# Mutating a minibinder against UspA

The target is universal stress protein UspA from Actinomycetota.

Target sequence: MGAIAVGVDGSDRSVPALEWAAKEAAAHGHVLRVYTAWSIPVTALSPGGMPAPYPIDELESDGRAAQDAVIAKAEMPADLVIEHHVVEGGPRAVLLDAAKTADLLVIGSRGHGGFAGLLLGSVGNQITGHTNCPVVVVPTAHH

Starting binder sequence: MNPKFPLIIPNVKSLKEAKKAIKVAKKYRKSANIVILVFKDKMSKKELKKAKKYLKKETKDDITIIWIDN

Backbone model:
Amino acid sequence: MGAIAVGVDGSDRSVPALEWAAKEAAAHGHVLRVYTAWSIPVTALSPGGMPAPYPIDELESDGRAAQDAVIAKAEMPADLVIEHHVVEGGPRAVLLDAAKTADLLVIGSRGHGGFAGLLLGSVGNQITGHTNCPVVVVPTAHH
Amino acid sequence: MNPKFPLIIPNVKSLKEAKKAIKVAKKYRKSANIVILVFKDKMSKKELKKAKKYLKKETKDDITIIWIDN
């Protein structure tokens, strides 16, 4: 069974990439691996260090809730096998790791603070220049 | 028919990788606009000639080949 990886950043702009990836995964009998990156805010780490009781578990839980919300908005094929990956790290590092084990990586061209900001649009793109995995770029609407 | 999105097949550096790229292209060509990035400087003259012939034979109007020199 093959795998299609898709990056989801919690915004509604992730829905088209997720829907495309889900339809292709279902059409080819592949598992859909949904990746959401989360990280500790820089402001929480910079002045005087991070407080000991910082709610890191809430960051991961919020990331999963954001991923679940995008999935709930998307039109998903029945009988699709979905893996939920909520991963601590920078968006580029998370996606490059995902690409190592996927047959196809699906990313949006724009989104809120996440995976879409990594896309440069042409040859020399940071993701395509650092992976052998085929990459689908799902454009967002002009705003 | 749904809009087709770009599918970029990166780092094609050999005839073997060109054949793998065509397999991917055939799998997704109905759902995506295929772009294959071929790095000419990673192949010998003989292998490059074979790769060019193979890709011209196997591609269609809706598959784009970008030939890259480094």
């Amino acid at each position: 069974m093959g795998a299609i990886a898709v990056g989801v950043d919690g915004s509604d702009r992730s829905v088209p990439a997720l829907e495309w990836a889900a339809k292709e995964a279902a059409a080819h009998g592949h598992v859909l691996r949904v990746y959401t990156a989360w990280s500790i805010p820089v402001t929480a780490l910079s002045p005087g260090g991070m407080p000991a009781p910082y709610p890191i578990d809430e960051l991961e839980s919020d990331g999963r809730a954001a991923q679940d919300a995008v999935i709930a908005k998307a039109e998903m094929p029945a009988d699709l096998v979905i893996e939920h990956h909520v991963v601590e790290g920078g968006p580029r590092a998370v996606l490059l790791d995902a690409a190592k084990t996927a047959d196809l990586l699906v990313i949006g061209s724009r989104g809120h603070g996440g995976f879409a900001g990594l896309l440069l649009g042409s040859v020399g793109n940071q993701i395509t220049g650092h992976t052998n995995c085929p990459v689908v770029v799902v454009p967002t609407a002009h705003h | 028919m749904n809009p087709k999105f770009p599918l970029i097949i990166p780092n094609v550096k050999s005839l073997k990788e060109a054949k793998k790229a065509i397999k991917v292209a055939k799998k997704y060509r109905k759902s995506a606009n295929i772009v294959i990035l071929v790095f000419k400087d990673k192949m010998s003259k003989k292998e490059l000639k074979k790769a060019k012939k193979y890709l011209k034979k196997e591609t269609k109007d809706d598959i784009t080949i970008i030939w890259i020199d480094n």

All structures and effects here come from computer prediction, and none has been confirmed by experiment.

## Mutant 1

P3N/D69E leaves predicted binding essentially unchanged. Both binder positions lie in loops and make no lasting contact with the target before or after mutation, which probably explains the indifference. The starting design remains the running best.

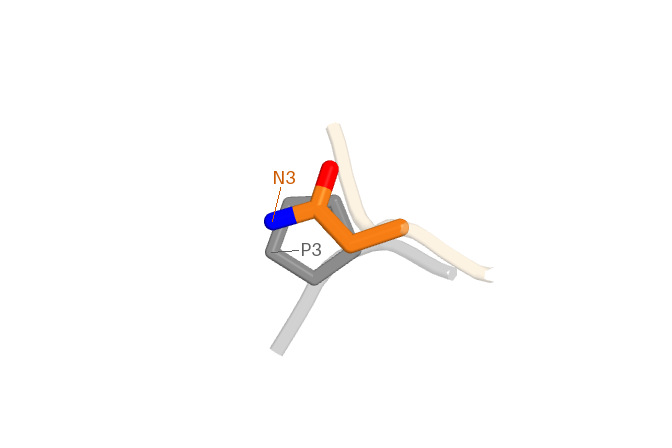
P3N, with no target residue near enough to draw; close-ups show old side chains in gray, new ones in orange and target residues in blue. These views use one predicted model apiece and draw its polar contacts as dashes; the description keeps to bonds found in a majority of the models.

## Mutant 2

L7M/I68M is inferior by the score and is dropped. L7, in the binder's first strand, rests against target L104 and V136. Methionine keeps both contacts and adds target P134, while binder position 68 stays clear of the interface. The contacts do not explain the decline, though flexible methionine may fit less snugly than the branched residues it replaces.

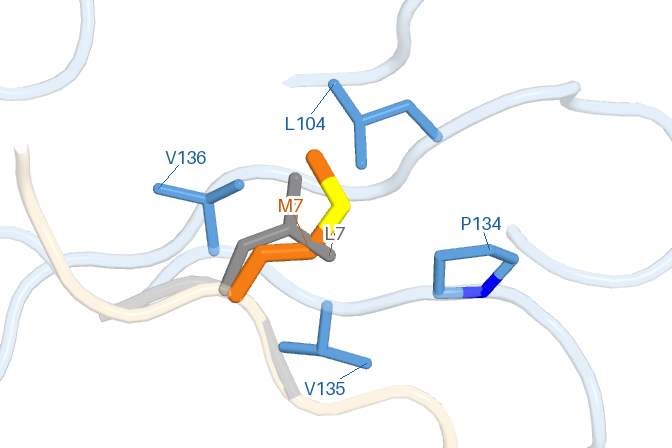
L7M beside target L104, P134, V135 and V136.

## Mutant 3

With P10S/V24Y/K27Q, predicted binding is much weaker. Serine gives up the binder loop's packing against target N132 and C133. In the binder's first helix, position 24 trades target P134 for L104, and position 27 hydrogen-bonds to target H28 instead of H30.

The binder also shifts, pulling its F5 off target W20, V138 and P139. New contacts from binder Y28 to target W20 and E24 apparently cannot compensate.

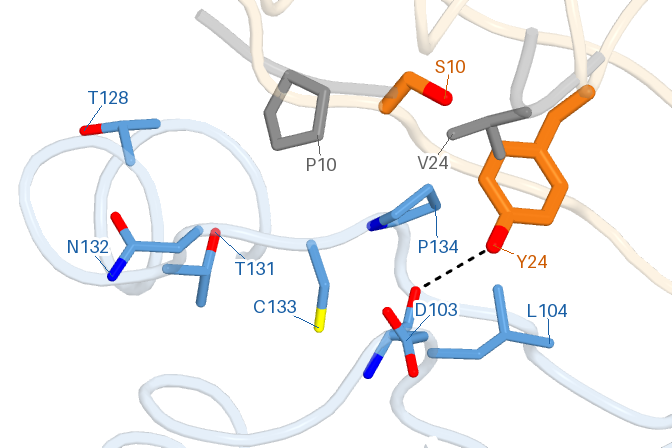
P10S and V24Y with target L104, N132, C133, P134 and neighbors.

## Mutant 4

The calculation strongly disfavors L7R/I8Y, which has no reliable placement on the target. In the running best, binder I8 leans on target T128 and forms a backbone hydrogen bond with V135, in the manner of paired β-strands. Tyrosine adds bulk there, while arginine brings a charge to the nonpolar patch formed by target L104 and V136. Either could disturb the pairing.

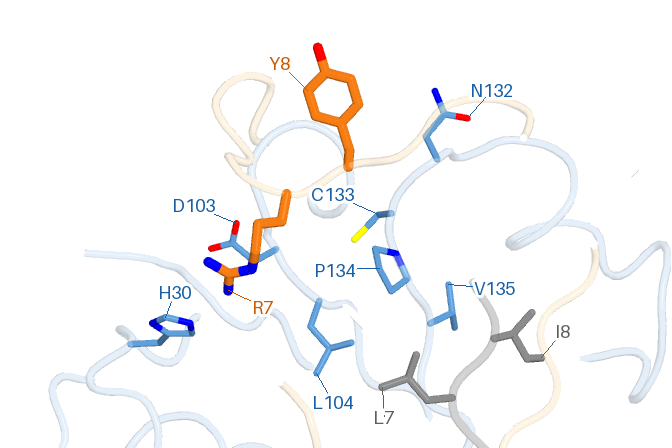
L7R and I8Y, overlaid on the earlier design's pose, near target L104, P134 and V135.

## Mutant 5

F5Q/I8F/Y28L is expected to be a far weaker binder, and its position on the target is uncertain. Glutamine replaces the binder ring that covered target W20, V138 and P139, and leucine replaces the helix ring that lay against target H28 and L104. The strand's I8 also grows. With three contact points altered, none can be singled out.

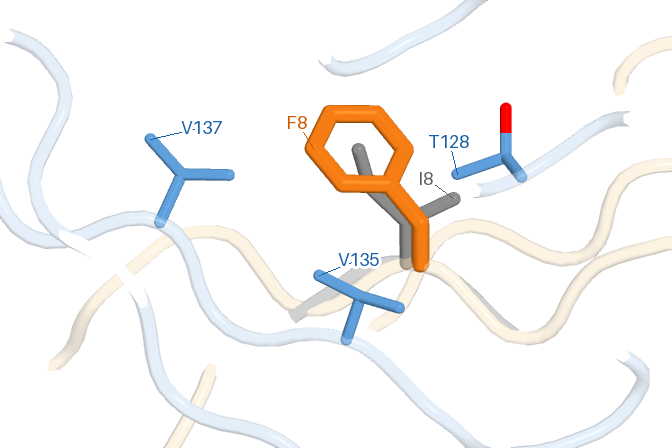
I8F next to target T128, V135 and V137.

## Mutant 6

I8H/K27N/A32V is predicted to diminish binding sharply, leaving no dependable bound structure. Histidine puts a polar ring where isoleucine met target T128, and asparagine may be too short to reproduce the lysine's hydrogen bond to target H30. Binder A32, in a loop, only grazed target W20, so the role of valine is unclear.

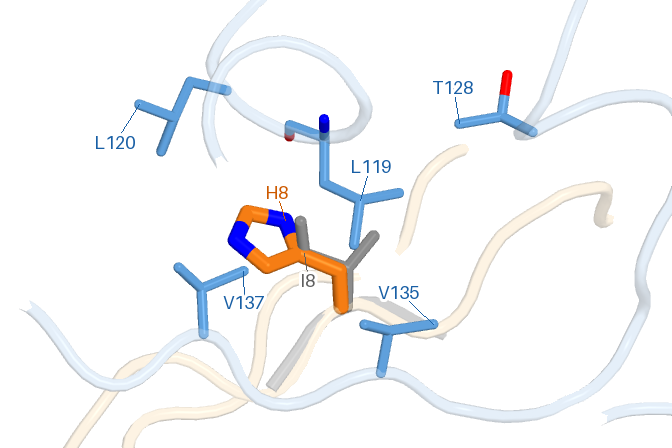
I8H among target L119, L120, T128, V135 and V137.

## Mutant 7

By the score, L7Q/V24T/I66V is far inferior. Polar glutamine leaves target L104 and V136 for P134, threonine keeps P134 and adds target D103, and binder position 66 remains out of contact.

The binder settles differently, gaining backbone hydrogen bonds to target N132. However, its I8 loses target T128, and its P10 no longer packs against N132 and C133. This suggests that extra hydrogen bonds are a poor exchange for the strand's nonpolar contacts.

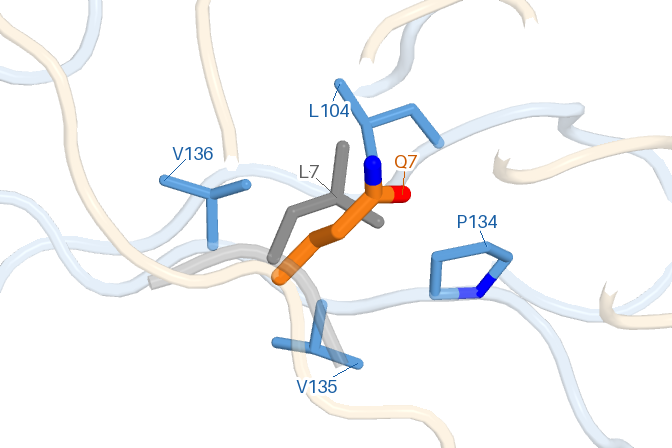
L7Q alongside target L104, P134, V135 and V136.

## Mutant 8

Predicted binding is considerably weaker for I8V/K27M/S31R. Valine preserves the backbone bond to target V135 but, one carbon shorter, no longer reaches T128. Methionine cannot make the lysine's hydrogen bond to target H30 and only brushes H28.

In the loop after the binder's first helix, S31 hydrogen-bonded to target W20 and E24. Arginine forms a salt bridge with E24 but loses W20, and the new charge pair does not rescue the mutant.

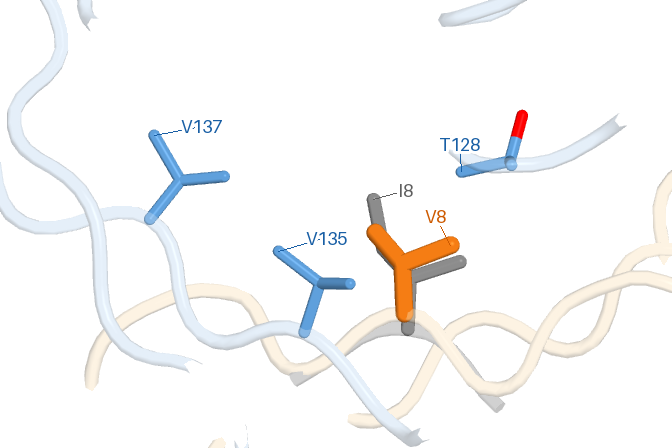
I8V with target T128, V135 and V137.

## Mutant 9

I8W/I9M/N11D is heavily disfavored by the calculation. Tryptophan retains both the T128 contact and the backbone bond to V135 on the target, so a large ring can be accommodated here. Methionine makes fuller contact with target P134 than binder I9 did.

The visible loss is in the following binder loop, where N11 hydrogen-bonded to target N132 and the backbone of T131. Aspartate, lacking a side-chain donor, merely rests against target G129. This may contribute, although the mutation is not tested alone.

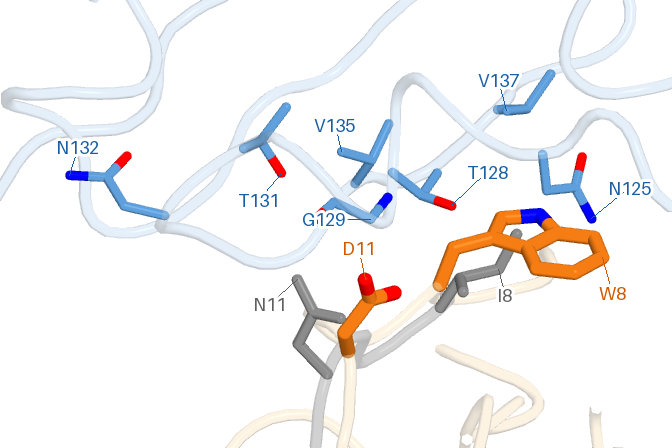
I8W and N11D near target T128, G129, T131, N132 and V135.

## Mutant 10

K4L/F5I/P6E is predicted to boost binding and becomes the running best. In the binder's N-terminal loop, K4 had no stable partner, whereas leucine packs against target P139. Isoleucine keeps target W20 and V138 but releases P139, so two nonpolar side chains now share the surface that phenylalanine covered.

At the start of the binder strand, glutamate preserves proline's backbone hydrogen bond with target V137. The redistributed packing plausibly helps, but the gain belongs to the three mutations together.

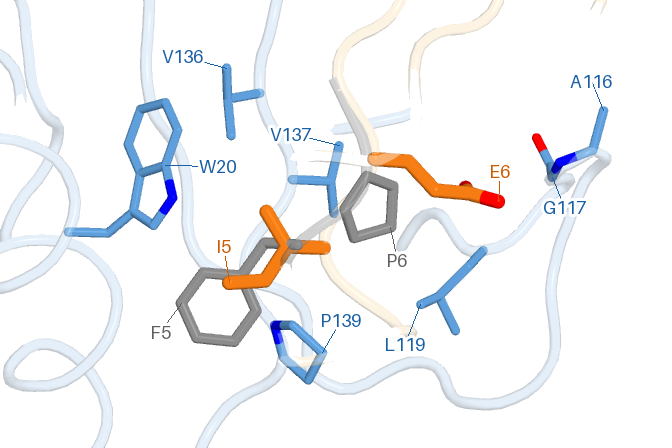
F5I and P6E with target W20, V136, V137, P139 and nearby residues.

## Mutant 11

L4W/E6L is expected to bind much more weakly than the new running best and yields no trustworthy complex. Tryptophan may be too large for the leucine's place on target P139. Binder E6 engaged target V137 through its backbone, so the earlier contacts offer no clear explanation for any effect of leucine there.

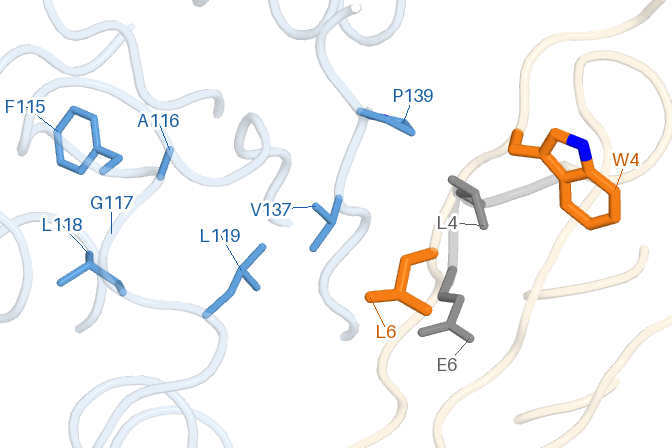
L4W and E6L near target F115, L119, V137 and P139.

## Mutant 12

Predicted binding is stronger with N11Q/L37K, which is carried forward as the running best. Glutamine keeps the hydrogen bond to the backbone of target T131 but drops the one to N132, suggesting that the latter is dispensable. Unlike the earlier aspartate, it still has an amide donor.

In the binder's second strand, L37 had no regular target contact, and lysine just reaches target T128. These small differences do not clearly account for the gain.

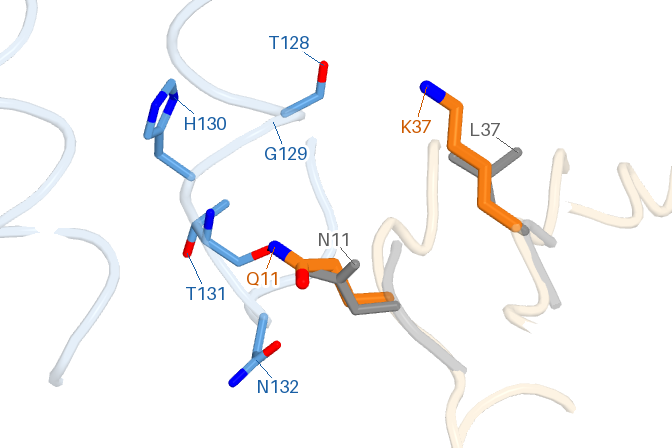
N11Q and L37K beside target T128, G129, H130, T131 and N132.

## Mutant 13

P3L/E6Q/P10E is markedly inferior by the score. Binder position 3 still has no partner, and glutamine maintains the backbone bond to target V137. In the running best, binder P10 nestles against target T128, T131, N132 and C133, but glutamate retains only T128. As with serine earlier, losing the compact, rigid ring is a plausible cause.

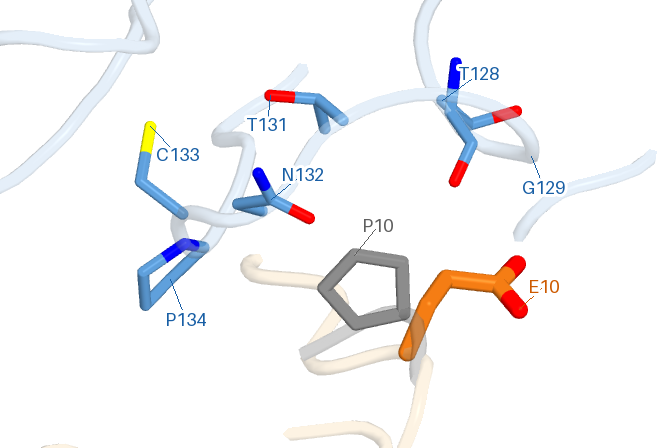
P10E with target T128, T131, N132, C133 and neighbors.

## Mutant 14

The calculation heavily disfavors P3T/L4T/P10L and cannot place it with confidence. Threonine offers less nonpolar surface to target P139 than binder L4 did, while position 3 had no contact to lose. Leucine at binder position 10 is nonpolar but lacks proline's backbone constraint, hinting that shape matters beside the target's T131–C133 loop.

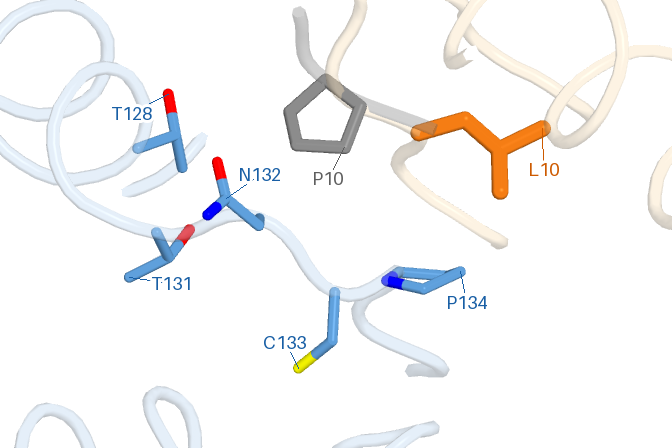
P10L near target T128, T131, N132, C133 and P134.

## Mutant 15

I5T/S31G is predicted to reduce binding greatly. Threonine still touches target W20 and V138, but brings a hydroxyl to that hydrophobic surface. Glycine keeps the backbone hydrogen bond to W20 while losing serine's packing against it and the hydrogen bond to target E24. Both changes could contribute, and a new contact between binder N2 and target P139 does not offset them.

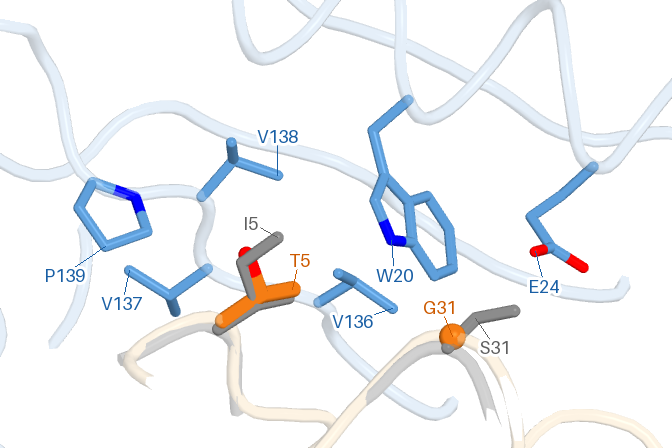
I5T and S31G with target W20, E24, V138 and surrounding residues.

## Mutant 16

P3A/E6Q/Y28F is expected to be a weaker binder. Alanine stays away from the target, glutamine keeps the backbone bond to target V137, and phenylalanine lies against target E24, H28 and L104 just as tyrosine did. The contacts leave the decline unexplained, though the binder's lost hydroxyl or negative charge might matter.

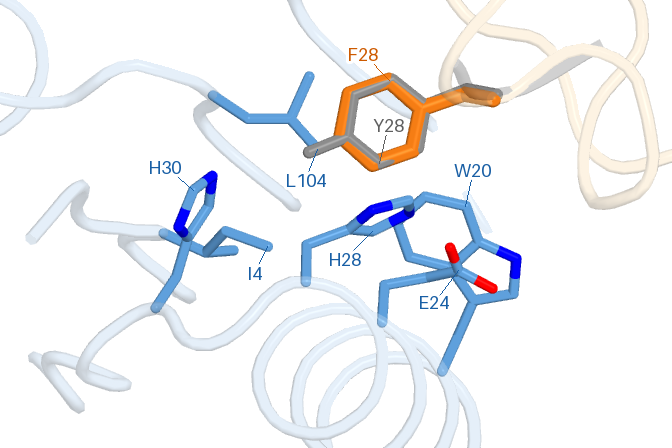
Y28F among target I4, W20, E24, H28, H30 and L104.

## Mutant 17

With I5Y/V24M, predicted binding is far weaker and no convincing arrangement emerges. Phenylalanine once occupied binder position 5, so a ring alone is unlikely to be the obstacle beside target W20 and V138. Tyrosine's hydroxyl, or the longer methionine where binder V24 met target P134, may fit poorly.

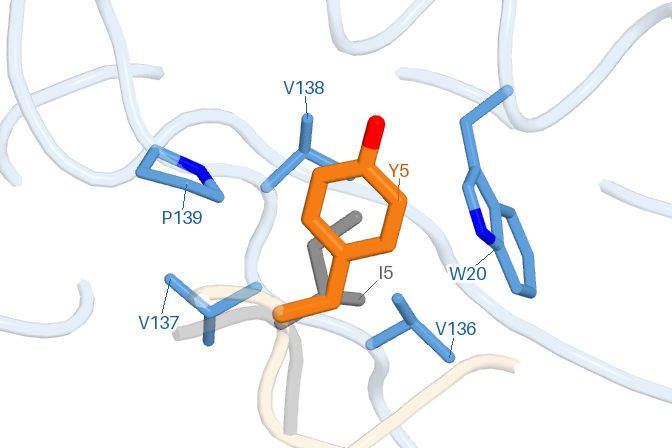
I5Y beside target W20, V136, V137, V138 and P139.

## What the predictions favor

The best design overall is mutant 12, carrying K4L/F5I/P6E/N11Q/L37K. Its interface is confidently modelled, and its predicted binding is much stronger than that of the start.

Final binder sequence: MNPLIELIIPQVKSLKEAKKAIKVAKKYRKSANIVIKVFKDKMSKKELKKAKKYLKKETKDDITIIWIDN

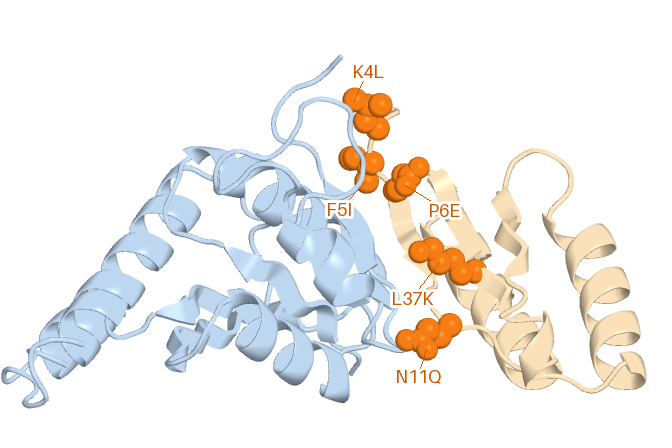
The final complex, with the target in pale blue, the binder in pale orange and side chains that differ from the start as orange spheres.

The predictions favor a binder strand paired with the target's, with binder E6 and I8 making backbone bonds to target V137 and V135. Branched nonpolar side chains appear to suit this stretch: binder L4 on target P139, I5 on W20 and V138, L7 on L104 and V136, I8 on T128, and I9 on P134. After the strand, the preferred residues are a proline at binder position 10 against target T128 and T131–C133, and an amide at 11 to bond with the T131 backbone.

The binder's first helix and the next loop supply the rest. Compact V24 meets target P134, long K27 hydrogen-bonds to target H30, aromatic Y28 lies against target E24, H28 and L104, and small, polar S31 bonds to target W20 and E24.

Because every mutant combines changes, individual preferences remain inferences. The calculations argue against polar or charged replacements at binder positions 5 and 7, against exchanging I8 or P10, and against giving up the hydrogen bonds of K27 and S31 for new contacts elsewhere.